Mutating a minibinder against an erythromycin biosynthesis CIII-like protein

The target is an erythromycin biosynthesis protein CIII-like C-terminal domain-containing protein from Micromonosporaceae, possibly a single domain of it: MLVTLGTLVNRKELLTRVLAELARIPVDCVLAAGDRAAEIAAHAPAHVQVQPFADLGRLAASCTALICHGGFGSILHAVVHGLPVTVLPYNADQEWNAERMRAIGAGRRVGWDELGDGALAAAVEEMHSPPPLRAARLLAAELGSMPSPDQVADLLTAEIGATR

The starting design is a 76-residue minibinder: SALTPAERELLFDLLGARYKEAEKYFKELRAETDIEDPEENRKLFIAQWLADGWMSLLERVFGMSRASVRRRIYGQ

Predicted complex (target, then binder):
Amino acid sequence: MLVTLGTLVNRKELLTRVLAELARIPVDCVLAAGDRAAEIAAHAPAHVQVQPFADLGRLAASCTALICHGGFGSILHAVVHGLPVTVLPYNADQEWNAERMRAIGAGRRVGWDELGDGALAAAVEEMHSPPPLRAARLLAAELGSMPSPDQVADLLTAEIGATR
Amino acid sequence: SALTPAERELLFDLLGARYKEAEKYFKELRAETDIEDPEENRKLFIAQWLADGWMSLLERVFGMSRASVRRRIYGQ
């Protein structure tokens, strides 16, 4: 499982609260903690690997789910790789993204005020069940059938170079 | 293979036009979508994925920040 919080990693109190909840969840995970990675790692349990950066593109094949703050970049990475998400939203845009993921059945919202109540553990268990996984995989398959921007750019580059 | 500066400028303009169209479509669709309808919500995710994909590509290929890419596409 991958945990990424975007710029919220600059808030040590939020990272510490998330780490405390992950310690109580018996799922191997990677926590992307930015510049605080070394400081946070000193308090991490054995099943939580703390890193400054996590390349979701490389880790997605070995990940079963994502916990994130609900930033567009994190949501889109989860969707492309067919990962169910648990969202800890901090602002209105992140709340909206959390609601969109819930509405399609591939995500669940957990409030920051719900940490310590077992809500994160319950969400993680739910996101590892078949219904959210099926919903996430369906959307990923639809995206995977489409030409990517990278593929289009490669064709244009070749065409431009060939017109000399 | 390496493109000339003029060819790179042409490439930016072509990819920038793709981003501009994708962003417009995403914003229009966002305004009209009922996210409680799974099919409408999925279409909105696809539109968002395309717009973000074009921007990320422009940032990466041209070594530019998102703000710099937007300024060049939409003007000052």
């Amino acid at each position: 499982m991958l945990v990424t919080l975007g710029t919220l990693v600059n808030r040590k109190e939020l990272l510490t609260r998330v780490l405390a909840e992950l310690a109580r969840i018996p799922v191997d995970c990677v926590l992307a903690a930015g510049d605080r990675a070394a400081e946070i790692a000193a308090h991490a349990p054995a099943h939580v690997q703390v890193q400054p950066f996590a390349d979701l593109g490389r880790l997605a094949a070995s990940c079963t789910a994502l916990i994130c703050h609900g930033g567009f970049g994190s949501i889109l990475h989860a969707v492309v790789h067919g990962l169910p998400v648990t969202v800890l939203p901090y602002n209105a845009d992140q709340e909206w993204n959390a609601e969109r993921m819930r509405a399609i059945g591939a995500g669940r919202r957990v409030g920051w005020d719900e940490l310590g109540d077992g809500a994160l553990a319950a969400a993680v268990e739910e996101m590892h069940s078949p219904p959210p996984l099926r919903a996430a995989r369906l959307l990923a398959a639809e995206l995977g059938s489409m030409p990517s921007p990278d593929q289009v750019a490669d064709l244009l580059t070749a065409e431009i170079g060939a017109t000399r | 293979s390496a493109l000339t500066p003029a060819e790179r400028e042409l490439l930016f303009d072509l990819l920038g036009a793709r981003y501009k169209e994708a962003e417009k479509y995403f914003k229009e669709l966002r305004a009209e979508t009922d996210i409680e309808d799974p099919e409408e919500n999925r279409k909105l995710f696809i539109a968002q994925w395309l717009a973000d994909g074009w921007m990320s590509l422009l940032e990466r290929v041209f070594g530019m920040s998102r703000a710099s890419v937007r300024r060049r596409i939409y003007g000052q």

The site is mostly helical. Target residues Ile75, Leu76, Val79, Ile104, Leu139 and Leu143 form a hydrophobic patch, bordered by Arg100 and Glu142, that faces the binder's second helix. The target's stretch from Pro149 to Arg164 meets both binder helices. Structures and effects on binding are all computed here, not measured. Each round mutates the template, the best design so far.

In round 1, introducing F45H greatly lowers predicted affinity. Binder Phe45, in the second helix, nestles among the target's Ile75, Val79, Arg100, Met101, Ile104 and Leu139. The variant cannot be placed reliably on the target, probably because the smaller, polar histidine suits this greasy pocket poorly.

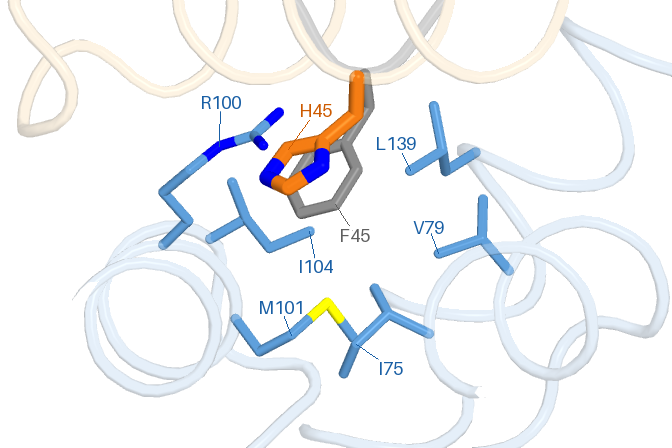
F45H laid onto the template's pose amid target Ile75, Val79, Arg100, Met101, Ile104 and Leu139, with the old side chain gray, the new one orange and target residues blue. Only one of the repeated predictions is pictured each time, with dashes for its possible hydrogen bonds; a bond that most other predictions lack is treated as absent in the text.

In round 2, modelling A2E suggests essentially unchanged binding, and the template stays. Binder residue 2, in the opening loop, hydrogen bonds to target Arg164 through its backbone, which alanine and glutamate both provide.

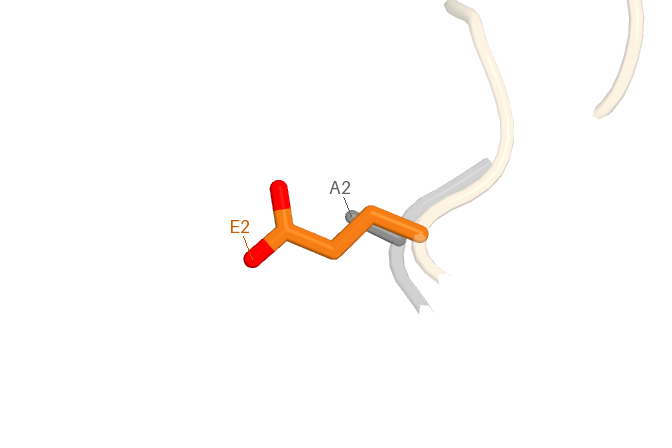
A2E, with no target residue near enough to draw.

In round 3, the E7S/R42K change is predicted to hurt binding. Binder Glu7, in the first helix, lies against target Ile160 and forms a salt bridge with Arg164, whereas serine hardly reaches either. In the second helix, Lys42 keeps arginine's contact with target Leu139 and adds a salt bridge to Glu142. The loss at position 7 may outweigh that gain, and neither mutation is kept.

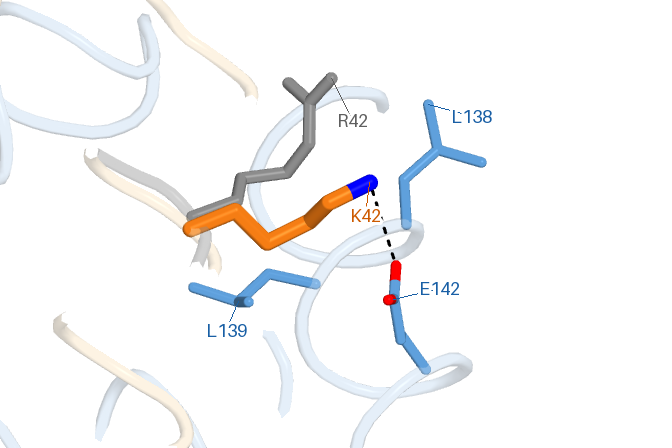
R42K beside target Leu138, Leu139 and Glu142.

In round 4, the modelled interface of L44Y/G53L is likely far worse than the template's. In the second helix, Leu44 rests on target Trp96 and Arg100, while Gly53 just grazes target Pro149. Both replacements add bulk and may crowd the interface, but there is no dependable model of the complex to confirm this.

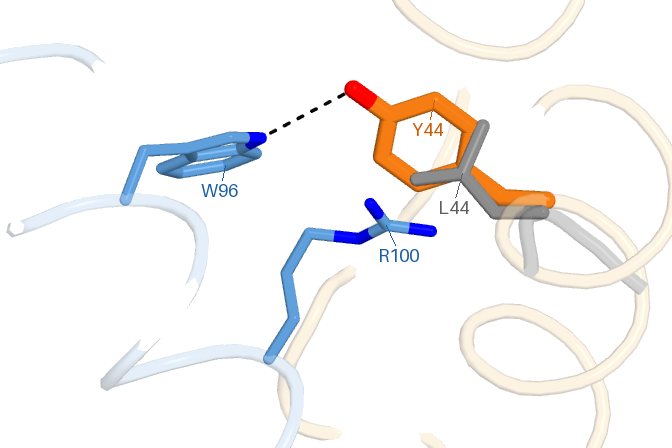
L44Y beside target Trp96 and Arg100.

In round 5, E7F/Q48Y makes for a much worse predicted binder. Phenylalanine cannot reproduce Glu7's salt bridge to target Arg164. Tyrosine may be too large to replace Gln48 in the second helix, which touches target Phe72 and hydrogen bonds to Arg100. The variant's placement is uncertain, and either mutation could be responsible.

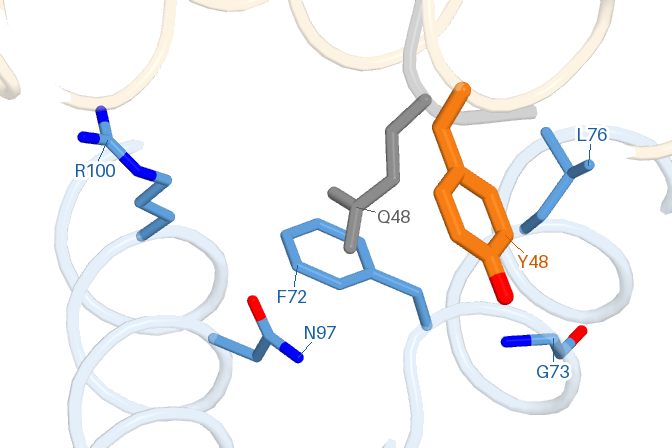
Q48Y among target Phe72, Gly73, Leu76, Asn97 and Arg100.

In round 6, the computed affinity of the A2N/R30K variant holds about steady, so the starting design remains the template. Binder Asn2 retains the backbone bond to target Arg164. In the first helix, Lys30 leans on target Trp96 as arginine does, consistent with swapping one long, positive side chain for another.

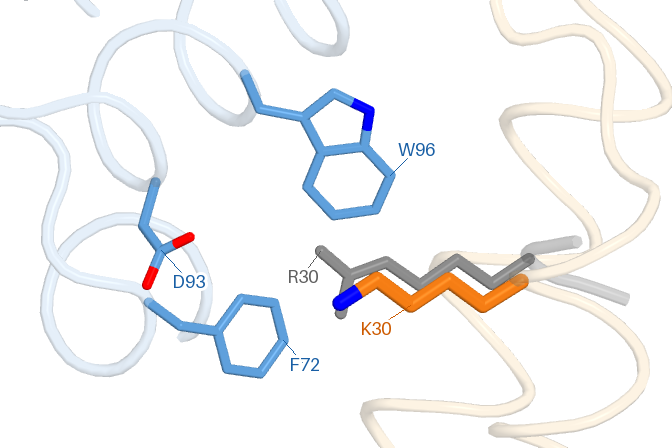
R30K near target Phe72, Asp93 and Trp96.

In round 7, introducing D37S/I46R raises predicted affinity, and the variant becomes the template. Ile46, in the second helix, presents a hydrocarbon to the target's charged Glu142 as well as to Leu143 and Met146. Arginine keeps the latter contacts and pairs its positive tip with Glu142. Binder loop residue 37 has no lasting target contact before or after, so the salt bridge is the likelier explanation, although neither mutation is tested alone.

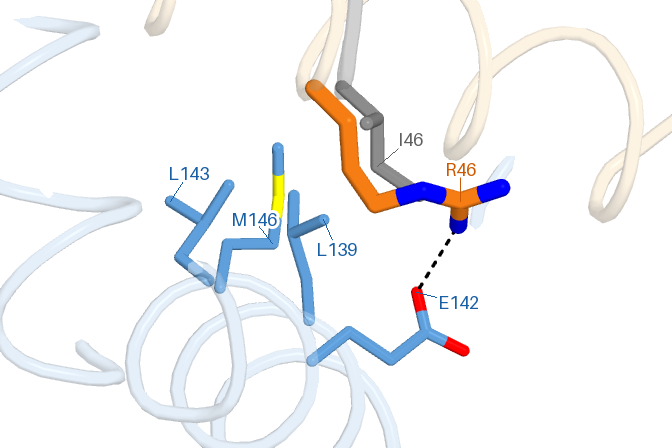
I46R beside target Leu139, Glu142, Leu143 and Met146.

In round 8, modelling A2V/R18T suggests poorer binding, and the pair is dropped. Binder Val2 preserves the backbone bond to target Arg164. Arg18, in the first helix, only brushes target Val152, and threonine makes no consistent contact. So small a difference does not readily explain the decline.

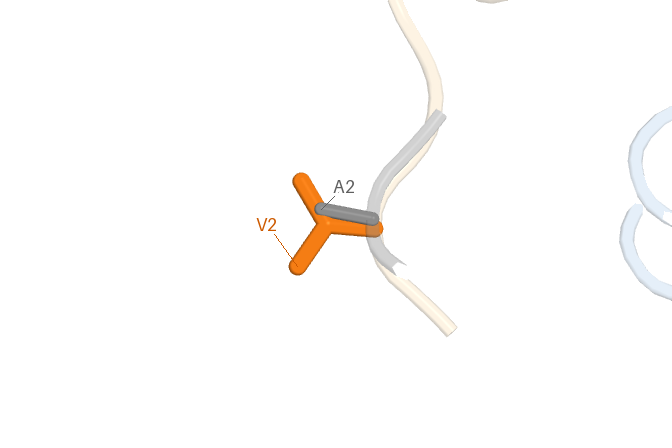
A2V, with no target residue within drawing range.

In round 9, the R30V/L57V change is expected to help binding, and both mutations enter the template. Binder Arg30 by now only skims target Trp96, whereas valine settles against it. In the second helix, Val57 keeps leucine's contacts with target Pro149 and Asp150 but gives up Ala153, and binder Trp49 gains contact with Pro149. Compact hydrophobic side chains may let the surfaces fit more closely, though their separate contributions are unknown.

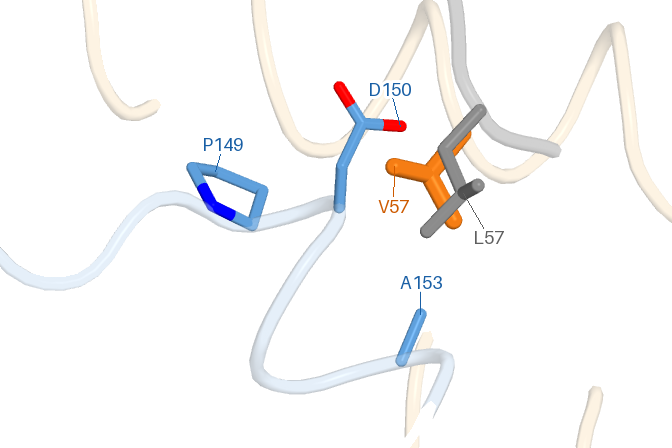
L57V beside target Pro149, Asp150 and Ala153.

In round 10, the computed interface of E36Y/N41D is likely much poorer than the template's. The binder's loop residue Glu36 sits near the like charge of target Glu99 but forms a salt bridge with Arg102, and tyrosine trades both for contact with Arg100. In the second helix, Asp41 replaces a now loosely engaged asparagine and forms a salt bridge with target Arg100. Meanwhile, binder Leu44 loses its packing against that arginine and Gln48 its hydrogen bond to it. The new interactions may come at the expense of more useful ones.

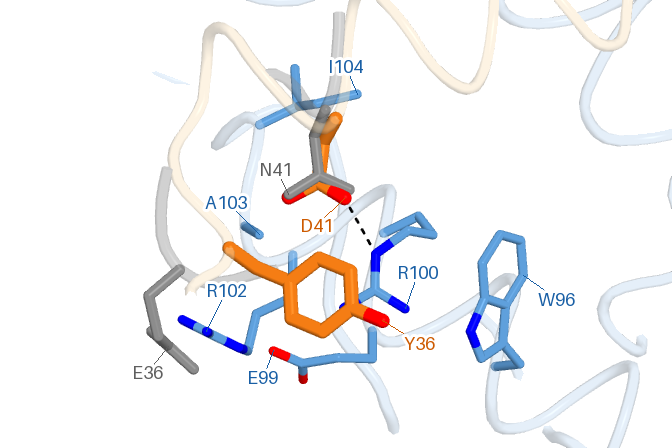
E36Y/N41D near target Trp96, Glu99, Arg100, Arg102, Ala103 and Ile104.

In round 11, W49Y makes for a practically unchanged predicted binder, and the template keeps tryptophan. Trp49, in the second helix, covers target Leu76, Leu143, Met146, Ser148 and Pro149. Tyrosine exchanges Ser148 and Pro149 for Val80, suggesting that either aromatic ring can serve on this hydrophobic surface.

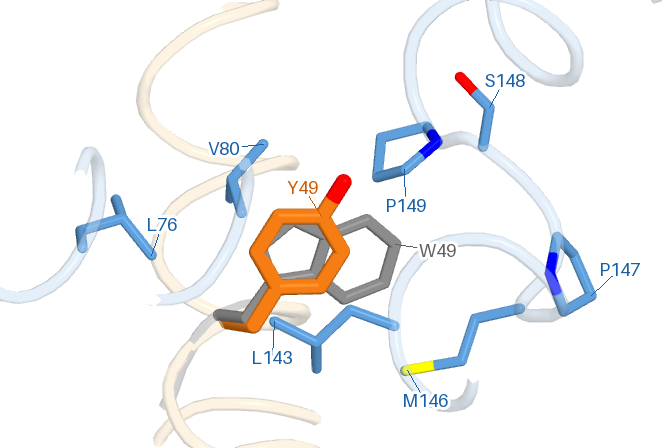
W49Y among target Leu76, Val80, Leu143, Met146, Ser148 and Pro149.

In round 12, the predicted affinity of the L44V/G53M variant declines sharply. Binder Val44 still meets target Trp96 and Arg100, and Met53 reaches Pro149 and Val152. However, binder Leu3 loses target Thr157, while binder Glu7 and Leu10 lose Ile160. As in round 4, bulk at position 53 may disturb how the binder sits, but Leu44 also changes both times.

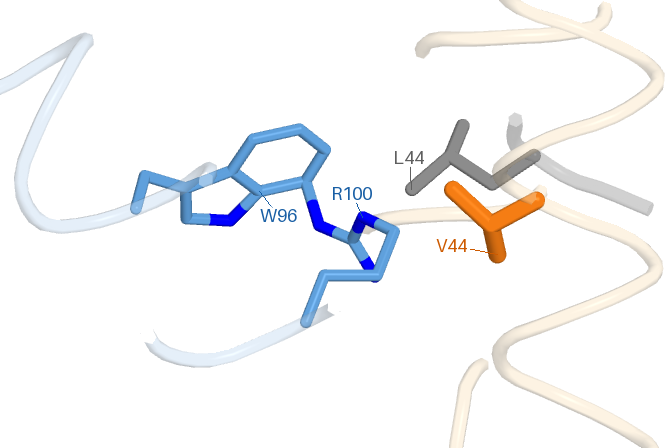
L44V beside target Trp96 and Arg100.

In round 13, introducing E7L/N41P severely lowers computed affinity. No trustworthy bound arrangement emerges, so any explanation rests on chemistry. Leucine lacks the charge that pairs binder Glu7 with target Arg164, and proline at position 41 may distort the binder's second helix.

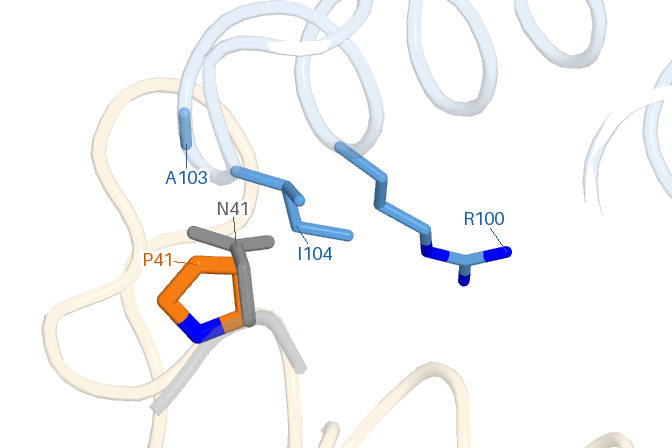
N41P near target Arg100, Ala103 and Ile104.

In round 14, modelling L11S/D52L suggests far poorer binding. Leu11, in the first helix, presses against target Ile160, which the small, polar serine scarcely contacts. Residue 52, in the second helix, touches target Phe72 either way. Binder Ala2, Leu3 and Glu7 lose interactions with target Arg164, Thr157 and Ile160, respectively, hinting that Leu11 helps seat that end of the binder.

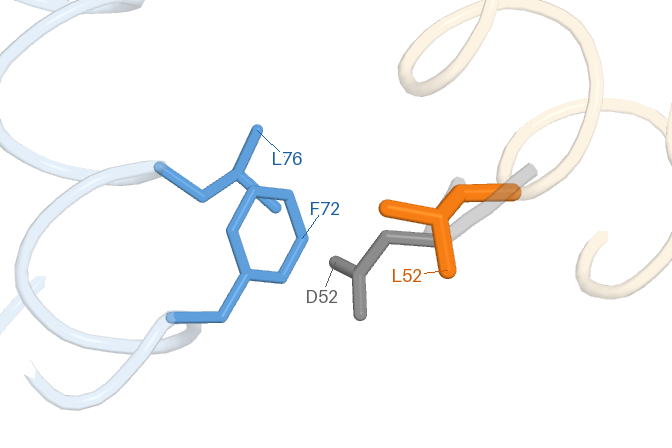
D52L beside target Phe72 and Leu76.

In round 15, the L11I/N41D change is predicted to hurt binding badly. Isoleucine branches nearer the backbone than binder Leu11 and may fit target Ile160 less well. Binder Asp41 again brings a negative charge near target Arg100, as in round 10. Without a reliable bound model, the cause remains open.

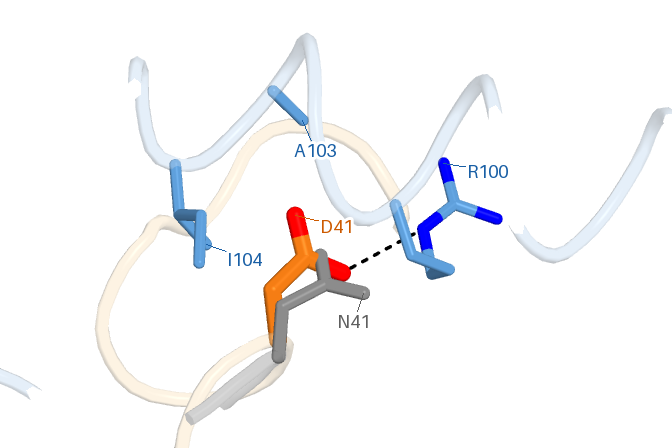
N41D near target Arg100, Ala103 and Ile104.

In round 16, the modelled interface of W54Y is likely better than the template's, and the mutation is kept. Residue 54, in the second helix, lies on target Pro149 and Val152 with either ring. The gains appear elsewhere: binder Leu14 and Leu15 meet target Leu156, and binder Leu50 meets Met146. The smaller ring plausibly lets both helices settle against the target.

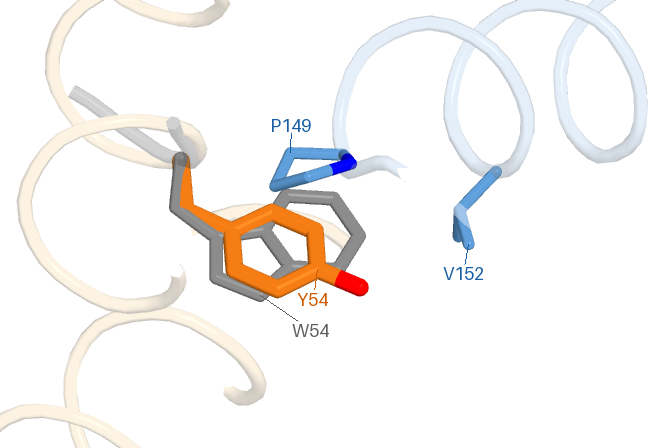
W54Y beside target Pro149 and Val152.

The best design carries R30V/D37S/I46R/W54Y/L57V, has a confidently modelled interface and is predicted to bind far better than the starting design: SALTPAERELLFDLLGARYKEAEKYFKELVAETDIESPEENRKLFRAQWLADGYMSVLERVFGMSRASVRRRIYGQ

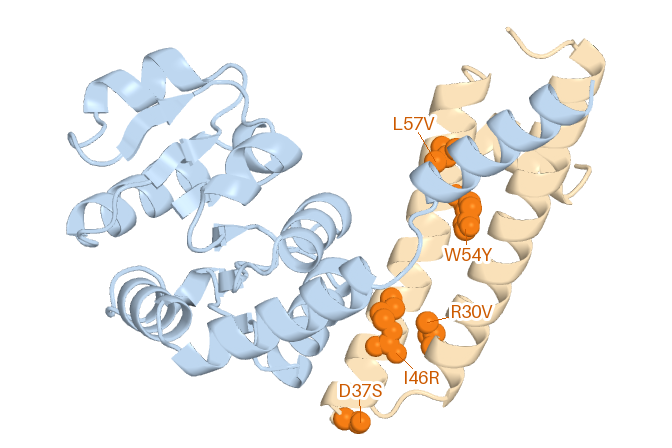
The final complex, with the target pale blue, the binder pale orange and the side chains that differ from the start as orange spheres.

Against this target, the predictions favor a hydrophobic core on the binder's second helix: phenylalanine at 45, tryptophan or tyrosine at 49, and tyrosine over tryptophan at 54. Valines at 30 and 57 are favored as a pair. Leucines at 10, 11, 14 and 15 cover the target's Leu156 and Ile160. Around this core, the favored design matches charges, pairing binder Glu7 with target Arg164, Glu36 with Arg102, Arg42 and Arg46 with Glu142, and Arg60 with Asp150.

The predictions argue against histidine at 45. Less certainly, because these mutations come in pairs, they also argue against removing the charge at 7, replacing Leu11 or Asn41, enlarging Gly53, and disturbing the hold of binder Leu44 and Gln48 on target Arg100.